The binder studied here, a nanobody, covers a patch of a YxeA family protein made up of loops, a few strand residues and part of a short helix. The surface mixes charged, small polar and hydrophobic side chains. All structures and outcomes below come from computational prediction and may not match real binding.

Target sequence: MFEKFLVPVYVFFLIITNQIPLDHNSWIDRVDPAIPEVISYAQVPKNTQNYLNVQAYNPDTGKKLPYKIERVGGFDPSRQYIKIDHKGQYVRKINYISQTTYLKAINQIDD

Starting nanobody: QVQLVESGGGSAQPGGSLRLSCAVSGSNISIDDMGWFRQAPGKQRELVARIEVDKDETNYADSVKGRFTISRDNGWNTVYLQSNSLKPEDSAVYYCNVNVEFPDRDEEEDYWGQGTQVTVSS

Structure prediction before any mutation:
Amino acid sequence: MFEKFLVPVYVFFLIITNQIPLDHNSWIDRVDPAIPEVISYAQVPKNTQNYLNVQAYNPDTGKKLPYKIERVGGFDPSRQYIKIDHKGQYVRKINYISQTTYLKAINQIDD
Amino acid sequence: QVQLVESGGGSAQPGGSLRLSCAVSGSNISIDDMGWFRQAPGKQRELVARIEVDKDETNYADSVKGRFTISRDNGWNTVYLQSNSLKPEDSAVYYCNVNVEFPDRDEEEDYWGQGTQVTVSS
Repeated sequence: MFEKFLVPVYVFFLIITNQIPLDHNSWIDRVDPAIPEVISYAQVPKNTQNYLNVQAYNPDTGKKLPYKIERVGGFDPSRQYIKIDHKGQYVRKINYISQTTYLKAINQIDD
Repeated sequence: QVQLVESGGGSAQPGGSLRLSCAVSGSNISIDDMGWFRQAPGKQRELVARIEVDKDETNYADSVKGRFTISRDNGWNTVYLQSNSLKPEDSAVYYCNVNVEFPDRDEEEDYWGQGTQVTVSS
């Protein structure tokens, strides 16, 4: 009886303490308290509003995120720069930004 | 506080015209982009027309090229959509979208109007 509970609790503890790595996806990231909600900037292609495998940057540090965001939904295929409010793979909101705003954030930190 | 007020929607016959207006108000703002989007029931919101303020460059959806004209009023932060040769497939809720810069906070945001219905009878 106790064996049946100890193994699940131990595995759950390892997951919480990040001892067992889990694949990130939008659903898991949404509910995972260890994944912070952040603002990131990205350059995206023209002529589409479904952005795939997006390389985003932290606008405060200019550094690449250690992961790409698999899917980001946009609404304007004529614009190329976005601000992403997300929690890992879970995208909450986007806004479009100017090239100038994007480059300022990235270049300030590349110095 | 940024406010967008849309007007000019309503009903039209095929071949008719409507002029949509969107007035933007707010303190300490600069407008970078203005545009119109539309959404028919059960469909995804789509770009209709956009104007870049500084470059005075326009973009139109292929479905409206030659029929719709986007313009703006330099003095009042108002964007217009002159919608001519209307077709039943143009029926949708039309939304104004503006990209607003806040120089005092070094921030940019997209703002949306409440939407105005355009109905073209078949």

Residues are numbered sequentially along each chain, not by an antibody scheme. Mutations are always in the binder, and each design is compared with the parent sequence, the best found up to that point.

## Design 1

Asn99Trp/Asp106Gln/Glu109Tyr alters CDR3, the third binding loop. The starting nanobody cannot be placed reliably on the target, so the original residues have no assignable partners. The predicted effect on binding is unfavorable. Placement remains uncertain, and no contact explains the decline.

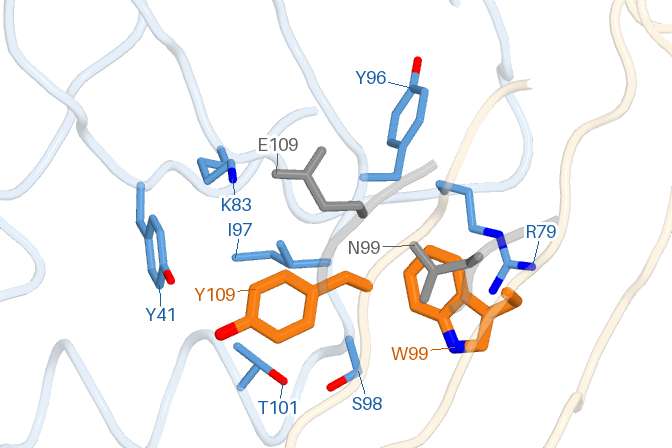
Asn99Trp and Glu109Tyr with target residues including Arg79, Lys83 and Tyr96; in close-ups, old side chains are gray, new ones orange and the target's blue. The close-ups each come from a single predicted structure, whose polar contacts are dashed; the text counts only contacts that most of the models share.

## Design 2

Asn97Phe/Asp106Lys replaces two CDR3 residues without known partners, adding an aromatic ring and reversing a charge. This variant's predicted binding is weaker than that of the parent sequence. Its position is still unresolved, and the two effects cannot be separated.

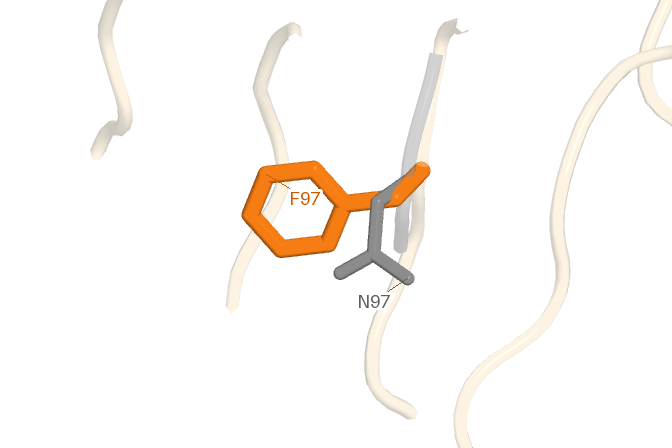
Asn97Phe, with the old binder laid onto the new pose and no target residue close enough to draw.

## Design 3

Asp33Glu/Glu108Leu/Glu109Arg lengthens an acid in CDR1 and removes two from CDR3, none with established contacts. The model suggests that it impairs binding. No dependable interface emerges to show why.

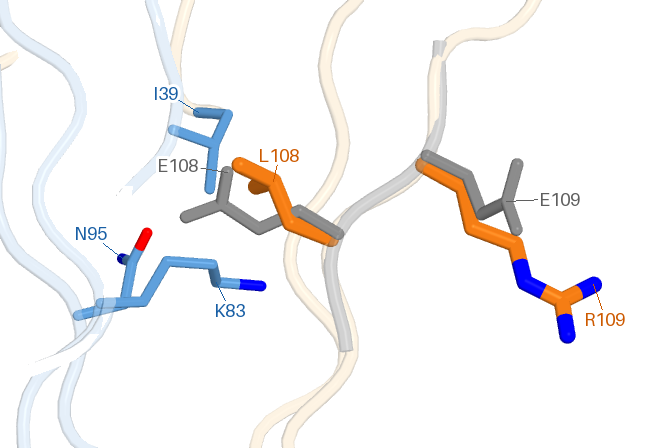
Glu108Leu and Glu109Arg with the target's Ile39, Lys83 and Asn95, the old binder laid onto the new pose.

## Design 4

Glu108Leu now appears alone, exchanging a CDR3 carboxylate with no assigned partner for a hydrophobic group. In short, worse binding is expected. The complex stays ill-defined, but the isolated mutation suggests that this position prefers an acid to leucine.

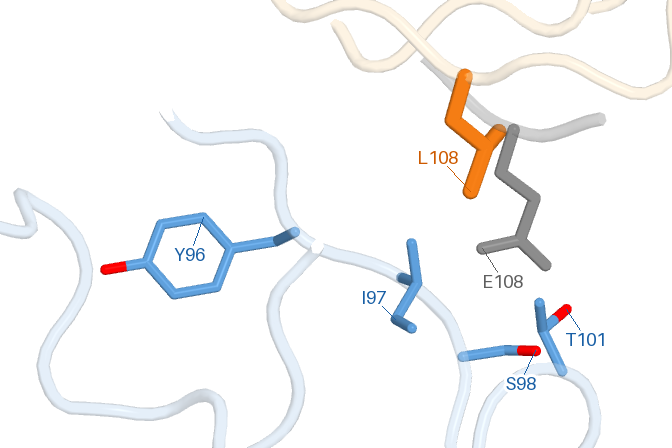
Glu108Leu with the target's Tyr96, Ile97, Ser98 and Thr101.

## Design 5

Glu109Thr makes the neighboring acid, also without a known partner, small and neutral. In terms of predicted binding, the variant is essentially unchanged. Placement is still doubtful, and the starting sequence remains the parent.

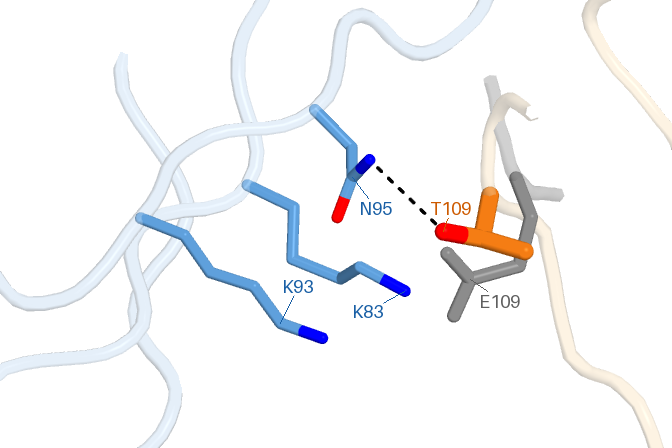
Glu109Thr with the target's Lys83, Lys93 and Asn95.

## Design 6

Asn99Gln extends a CDR3 amide, so far without defined contacts, by one methylene. Placed in the parent sequence, it shifts predicted binding favorably. The nanobody now adopts a credible position, with its Gln99 hydrogen-bonded to the backbone of the target's Tyr96. The extra length probably brings the amide within reach. The mutation is carried forward.

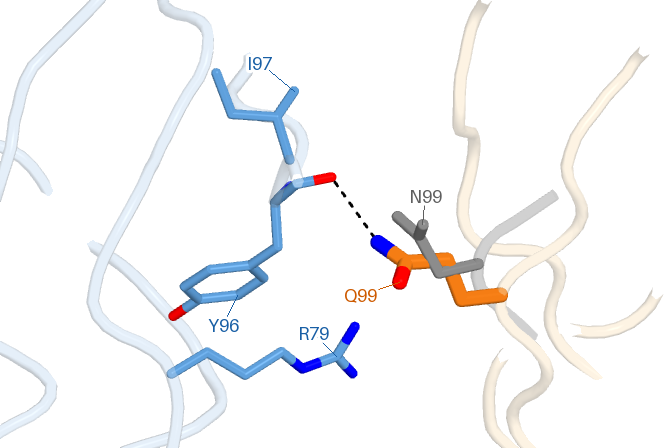
Asn99Gln with the target's Arg79, Tyr96 and Ile97.

## Design 7

Asp32Ser/Asn59Tyr changes a CDR1 residue with no lasting target contact and a CDR2 residue that just grazes the target's Ser78. The computed effect on binding is favorable. Ser32 likewise has no partner, whereas Tyr59 rests against Ser78, and the binder's Asp106 gains a salt bridge to the target's Lys104. The ring plausibly covers the target loop better than asparagine, although its contribution is not isolated. Both mutations are kept.

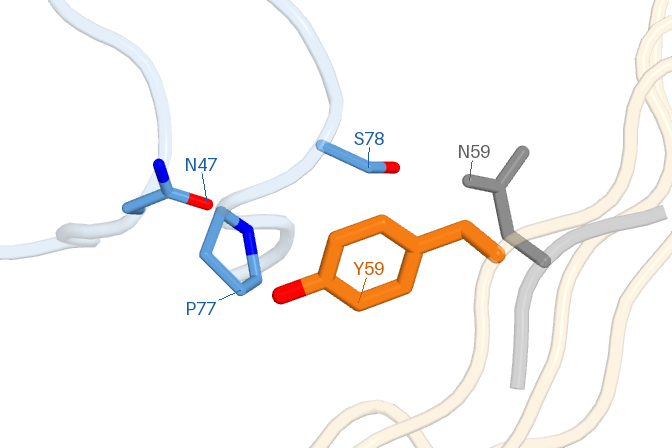
Asn59Tyr with the target's Asn47, Pro77 and Ser78.

## Design 8

Asp33Gly/Phe102Asp/Asp106Gly spans CDR1 and CDR3. Of the original residues, only Asp106 has a steady partner, the target's Lys104. This variant's modelled binding is stronger than that of the parent sequence.

None of the new residues holds a steady contact, and the binder's Arg50 loses a hydrogen bond to the target's Ser78. However, the binder's Gln99 gains one to the target's Arg79, and its Glu107 pairs with the target's Lys83. Glycine's flexibility may let CDR3 settle differently. All three mutations enter the parent sequence.

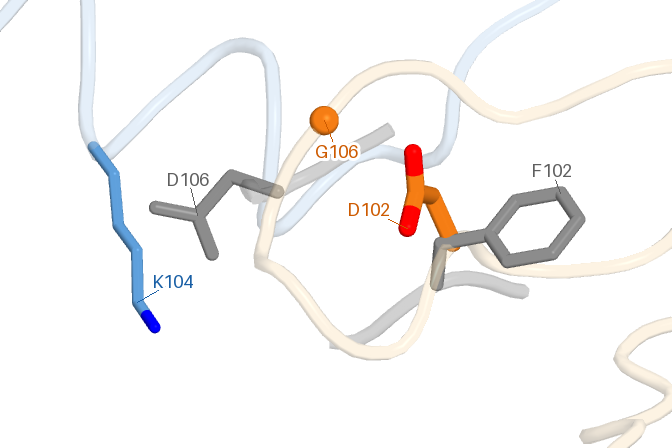
Asp106Gly and Phe102Asp with the target's Lys104.

## Design 9

Arg50Lys shortens a CDR2 residue that forms a salt bridge with the target's Asp76 and lies against its Arg79 despite their like charges. The mutation is predicted to impair binding.

Lysine keeps the salt bridge and hydrogen-bonds to the target's Ser78, but stays near Arg79 without packing against it. New framework contacts appear, while the binder's Tyr59, Asn97 and Gln99 lose their links to the target's Ser78, Arg79 and Tyr96, respectively. Flat guanidinium groups can stack, so arginine may offer a shape that charge alone cannot replace.

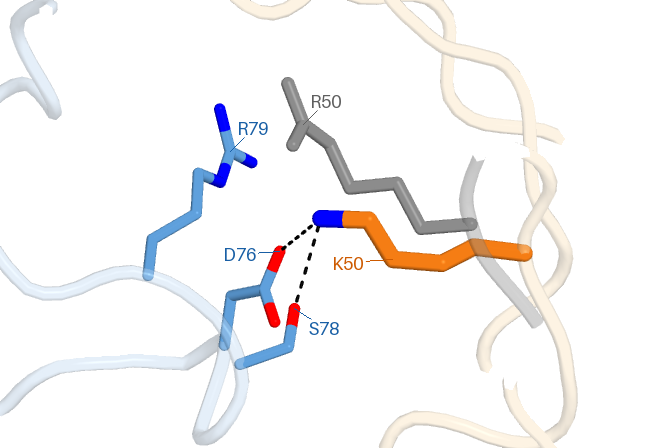
Arg50Lys with the target's Asp76, Ser78 and Arg79.

## Design 10

Arg50Trp/Tyr59Ile/Arg105Trp replaces the CDR2 arginine touching the target's Asp76 and Arg79, the tyrosine on its Ser78, and a CDR3 arginine with no stable partner. In brief, much worse binding is expected. The nanobody can no longer be placed reliably, perhaps because two CDR2 supports change at once.

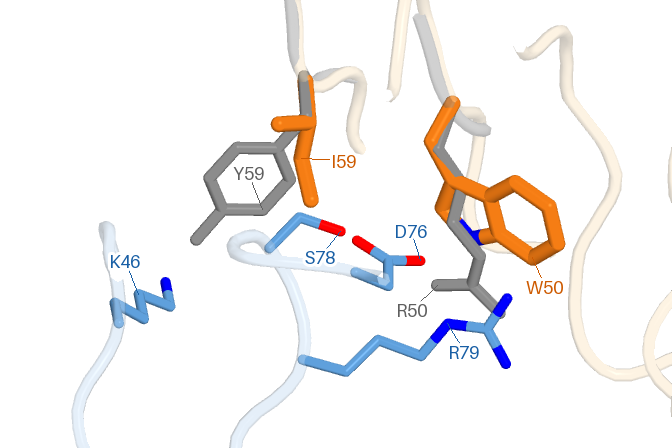
Arg50Trp and Tyr59Ile, laid onto the earlier pose, with the target's Lys46, Asp76, Ser78 and Arg79.

## Design 11

Glu107Trp/Asp110Met makes two CDR3 acids hydrophobic. Glu107 pairs with the target's Lys83, while Asp110 pairs with its Arg79 and touches its Phe75. As for predicted binding, the variant is severely impaired. No trustworthy arrangement remains, probably because neither replacement can complement those positive charges.

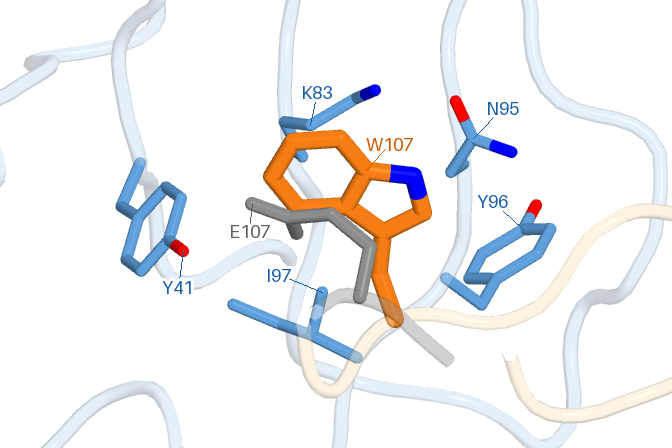
Glu107Trp with target residues including Tyr41, Lys83 and Tyr96.

## Design 12

Asn97Asp/Glu108Asp makes two small changes in CDR3. Asn97 hydrogen-bonds to the target's Arg79. Glu108 lies against the target's Ile97 and Ser98 and hydrogen-bonds to Ser98, its backbone and Thr101. Introduced into the parent sequence, the pair shifts predicted binding very favorably.

Asp97 turns its hydrogen bond into a salt bridge. Asp108 keeps the glutamate's hydrogen bonds and now nestles against the target's Ile97 and Thr101. A short carboxylate may suit this spot at the start of the helix, and fewer rotatable bonds make it cheaper to hold still. Neither mutation can take sole credit.

Elsewhere, the binder's Leu47, Glu57 and Tyr59 gain contacts with the target's Asp76, Lys46 and Pro77, respectively. Its Arg50 and Glu107 lose their salt bridges, and its Gln99 loses the bond to the target's Arg79. Both mutations are carried forward.

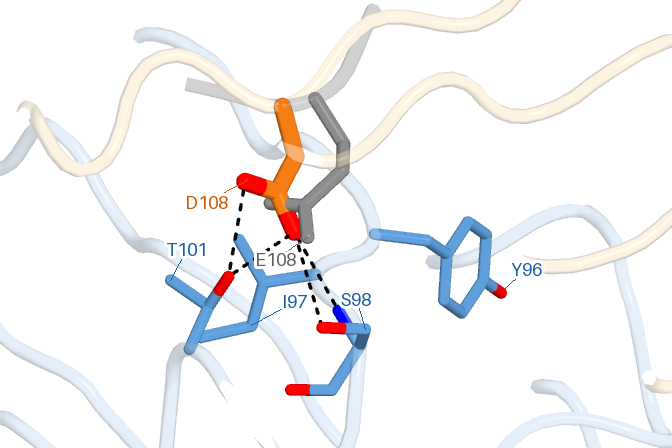
Glu108Asp with the target's Tyr96, Ile97, Ser98 and Thr101.

## Design 13

Arg50Ser/Asp108Tyr replaces the arginine lying against the target's Arg79 and the aspartate bonded to its Ser98 and Thr101. The predicted effect on binding is strongly unfavorable. Ser50 only brushes the target's Ser78. Tyr108 lies along the target's Tyr96 to Ser98 and makes hydrogen bonds through its own backbone, but the carboxylate's network is gone. The nanobody shifts and loses the contacts just gained by its Leu47, Glu57 and Tyr59. The new packing apparently cannot compensate.

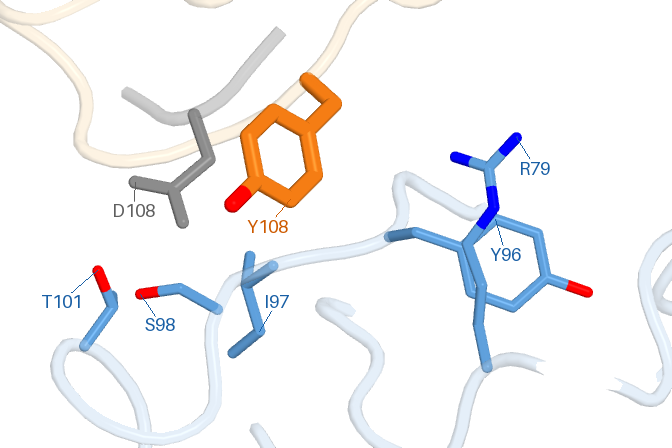
Asp108Tyr with the target's Arg79, Tyr96, Ile97, Ser98 and Thr101.

## Design 14

Glu52Gln neutralizes a CDR2 residue in marginal contact with the target's Ser78. This variant's computed binding is on par with that of the parent sequence, which is retained. Gln52 has no steady partner, suggesting that the original contact matters little.

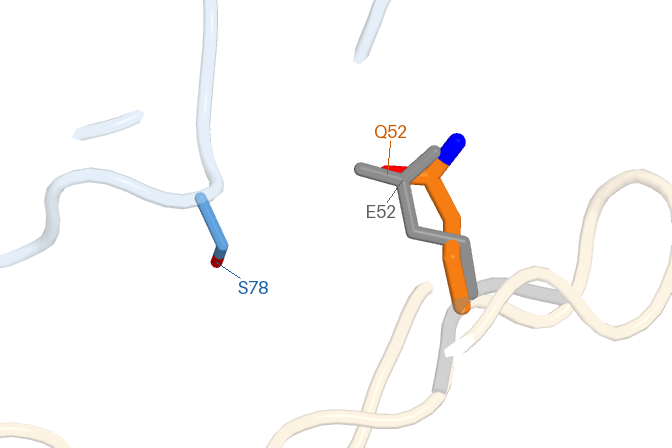
Glu52Gln with the target's Ser78.

## Design 15

Arg50Lys/Gln99Ile changes the CDR2 residue against the target's Arg79 and the CDR3 residue bonded to its Tyr96 backbone. The pair is expected to impair binding greatly. Lys50 engages the target's Asp76 and Ser78, and Ile99 leans on its Arg79, but the nanobody shifts and loses contacts with the target's Lys46 and Asn47. Isoleucine's side chain cannot hydrogen-bond, which may compound the cost seen with lysine alone.

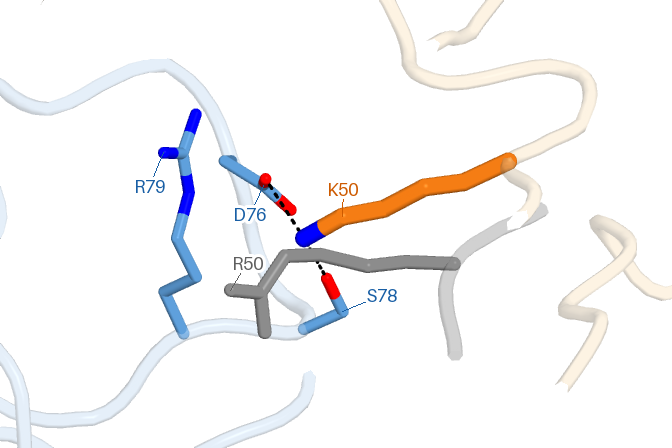
Arg50Lys with the target's Asp76, Ser78 and Arg79.

## Design 16

Tyr59Leu/Asp104Ser/Asp110Asn alters one CDR2 and two CDR3 residues. Tyr59 now hydrogen-bonds to the target's Asn47 and covers its Pro77 and Ser78, while Asp104 and Asp110 pair with its Lys104 and Arg79. Put simply, far worse binding is predicted. The complex loses its definition, plausibly because the ring and both charges disappear together.

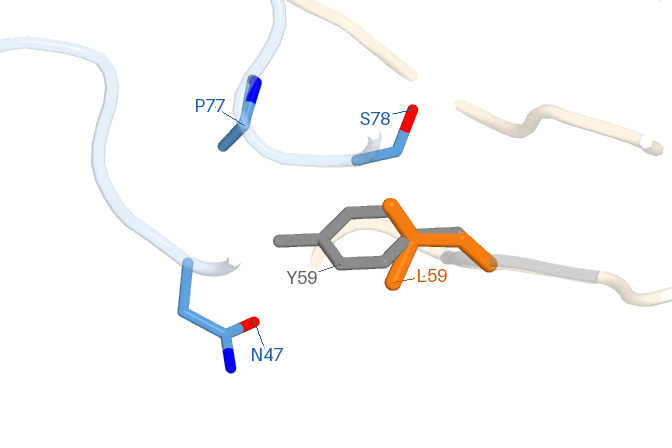
Tyr59Leu, laid onto the earlier pose, with the target's Asn47, Pro77 and Ser78.

## Design 17

Asp102Ser/Asp108Leu removes two CDR3 acids, one skimming the target's Thr101 and the other bonded to its Ser98 and Thr101. With respect to modelled binding, the variant is greatly impaired. Ser102 has no lasting contact. Leu108 meets the target's Tyr96 and Ile97, with a backbone bond to the former, but the nanobody moves and its Gln99 loses its own bond to Tyr96. As with tyrosine, a greasier side chain seems a poor substitute for the carboxylate at 108.

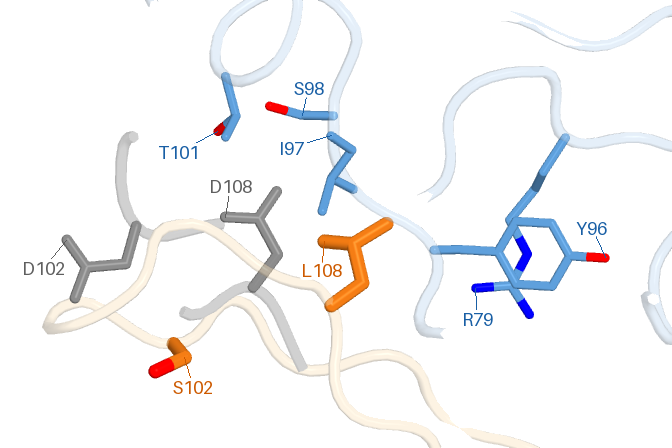
Asp108Leu and Asp102Ser with the target's Arg79, Tyr96, Ile97, Ser98 and Thr101.

## Design 18

Tyr59Leu/Glu101Ser/Pro103Ala changes the CDR2 tyrosine on the target's Asn47, Pro77 and Ser78, a CDR3 glutamate bonded to its Ser98, and a CDR3 proline against its Thr100 and Thr101. In the parent sequence, these mutations shift predicted binding very unfavorably.

Leu59 reaches only Ser78, Ser101 scarcely meets the target, and Ala103 preserves the proline's contacts. The binder's Gly106 also loses a backbone bond to the target's Lys83. Lost hydrogen bonds and a less rigid loop may both contribute.

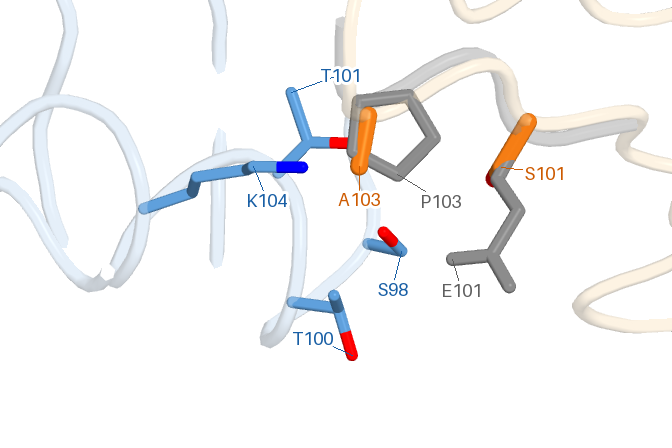
Pro103Ala and Glu101Ser with the target's Ser98, Thr100, Thr101 and Lys104.

## Design 19

Glu57Arg reverses the charge of a CDR2 residue paired with the target's Lys46. The predicted effect on binding is negligible, and the parent sequence stands. Arg57 finds no steady partner, so the lost salt bridge appears dispensable, perhaps because it is exposed to solvent.

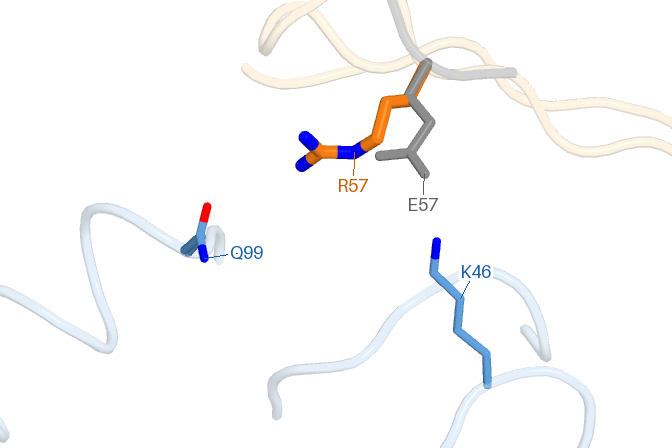
Glu57Arg with the target's Lys46 and Gln99.

## The resulting interface

The best sequence is design 12, which carries Asp32Ser/Asp33Gly/Asn59Tyr/Asn97Asp/Asn99Gln/Phe102Asp/Asp106Gly/Glu108Asp. Its interface is modelled with confidence, and its predicted binding is far better than at the start.

Final nanobody: QVQLVESGGGSAQPGGSLRLSCAVSGSNISISGMGWFRQAPGKQRELVARIEVDKDETYYADSVKGRFTISRDNGWNTVYLQSNSLKPEDSAVYYCDVQVEDPDRGEDEDYWGQGTQVTVSS

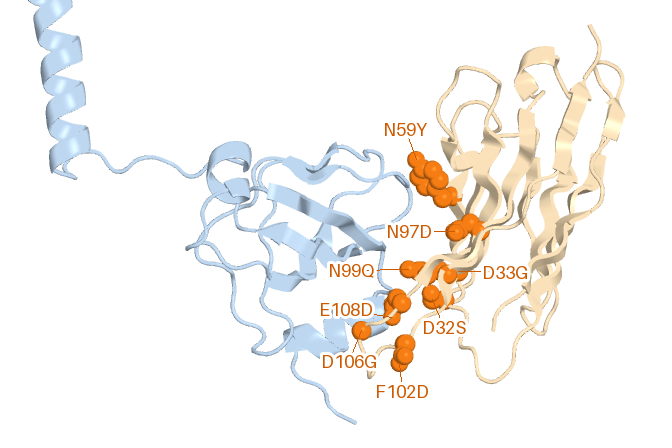
The final complex, with the target pale blue, the binder pale orange and side chains that differ from the start as orange spheres.

The predictions favor an acidic CDR3. The binder's Asp97 and Asp110 pair with the target's Arg79, and its Asp104 with the target's Lys104. The binder's Asp108 and Glu101 accept hydrogen bonds around the target's Ser98, and its Pro103 rests against the helix. At binder position 99, they favor glutamine, which reaches the target's Tyr96 backbone.

On the target loop from Phe75 to Arg79, the predictions favor arginine at binder position 50 and tyrosine at 59. The framework residues Phe37, Leu47 and Trp112, never varied, add packing there. Binder positions 52 and 57 each tolerate the one substitution tried.

The predictions disfavor leucine or tyrosine at binder position 108, lysine at 50, and combinations that replace the ring at 59 or the acid at 110, although most of this evidence comes from grouped mutations. An extra salt bridge is no guarantee: pairing with the target's Asp76 occurs in several poorer designs and is absent from the best.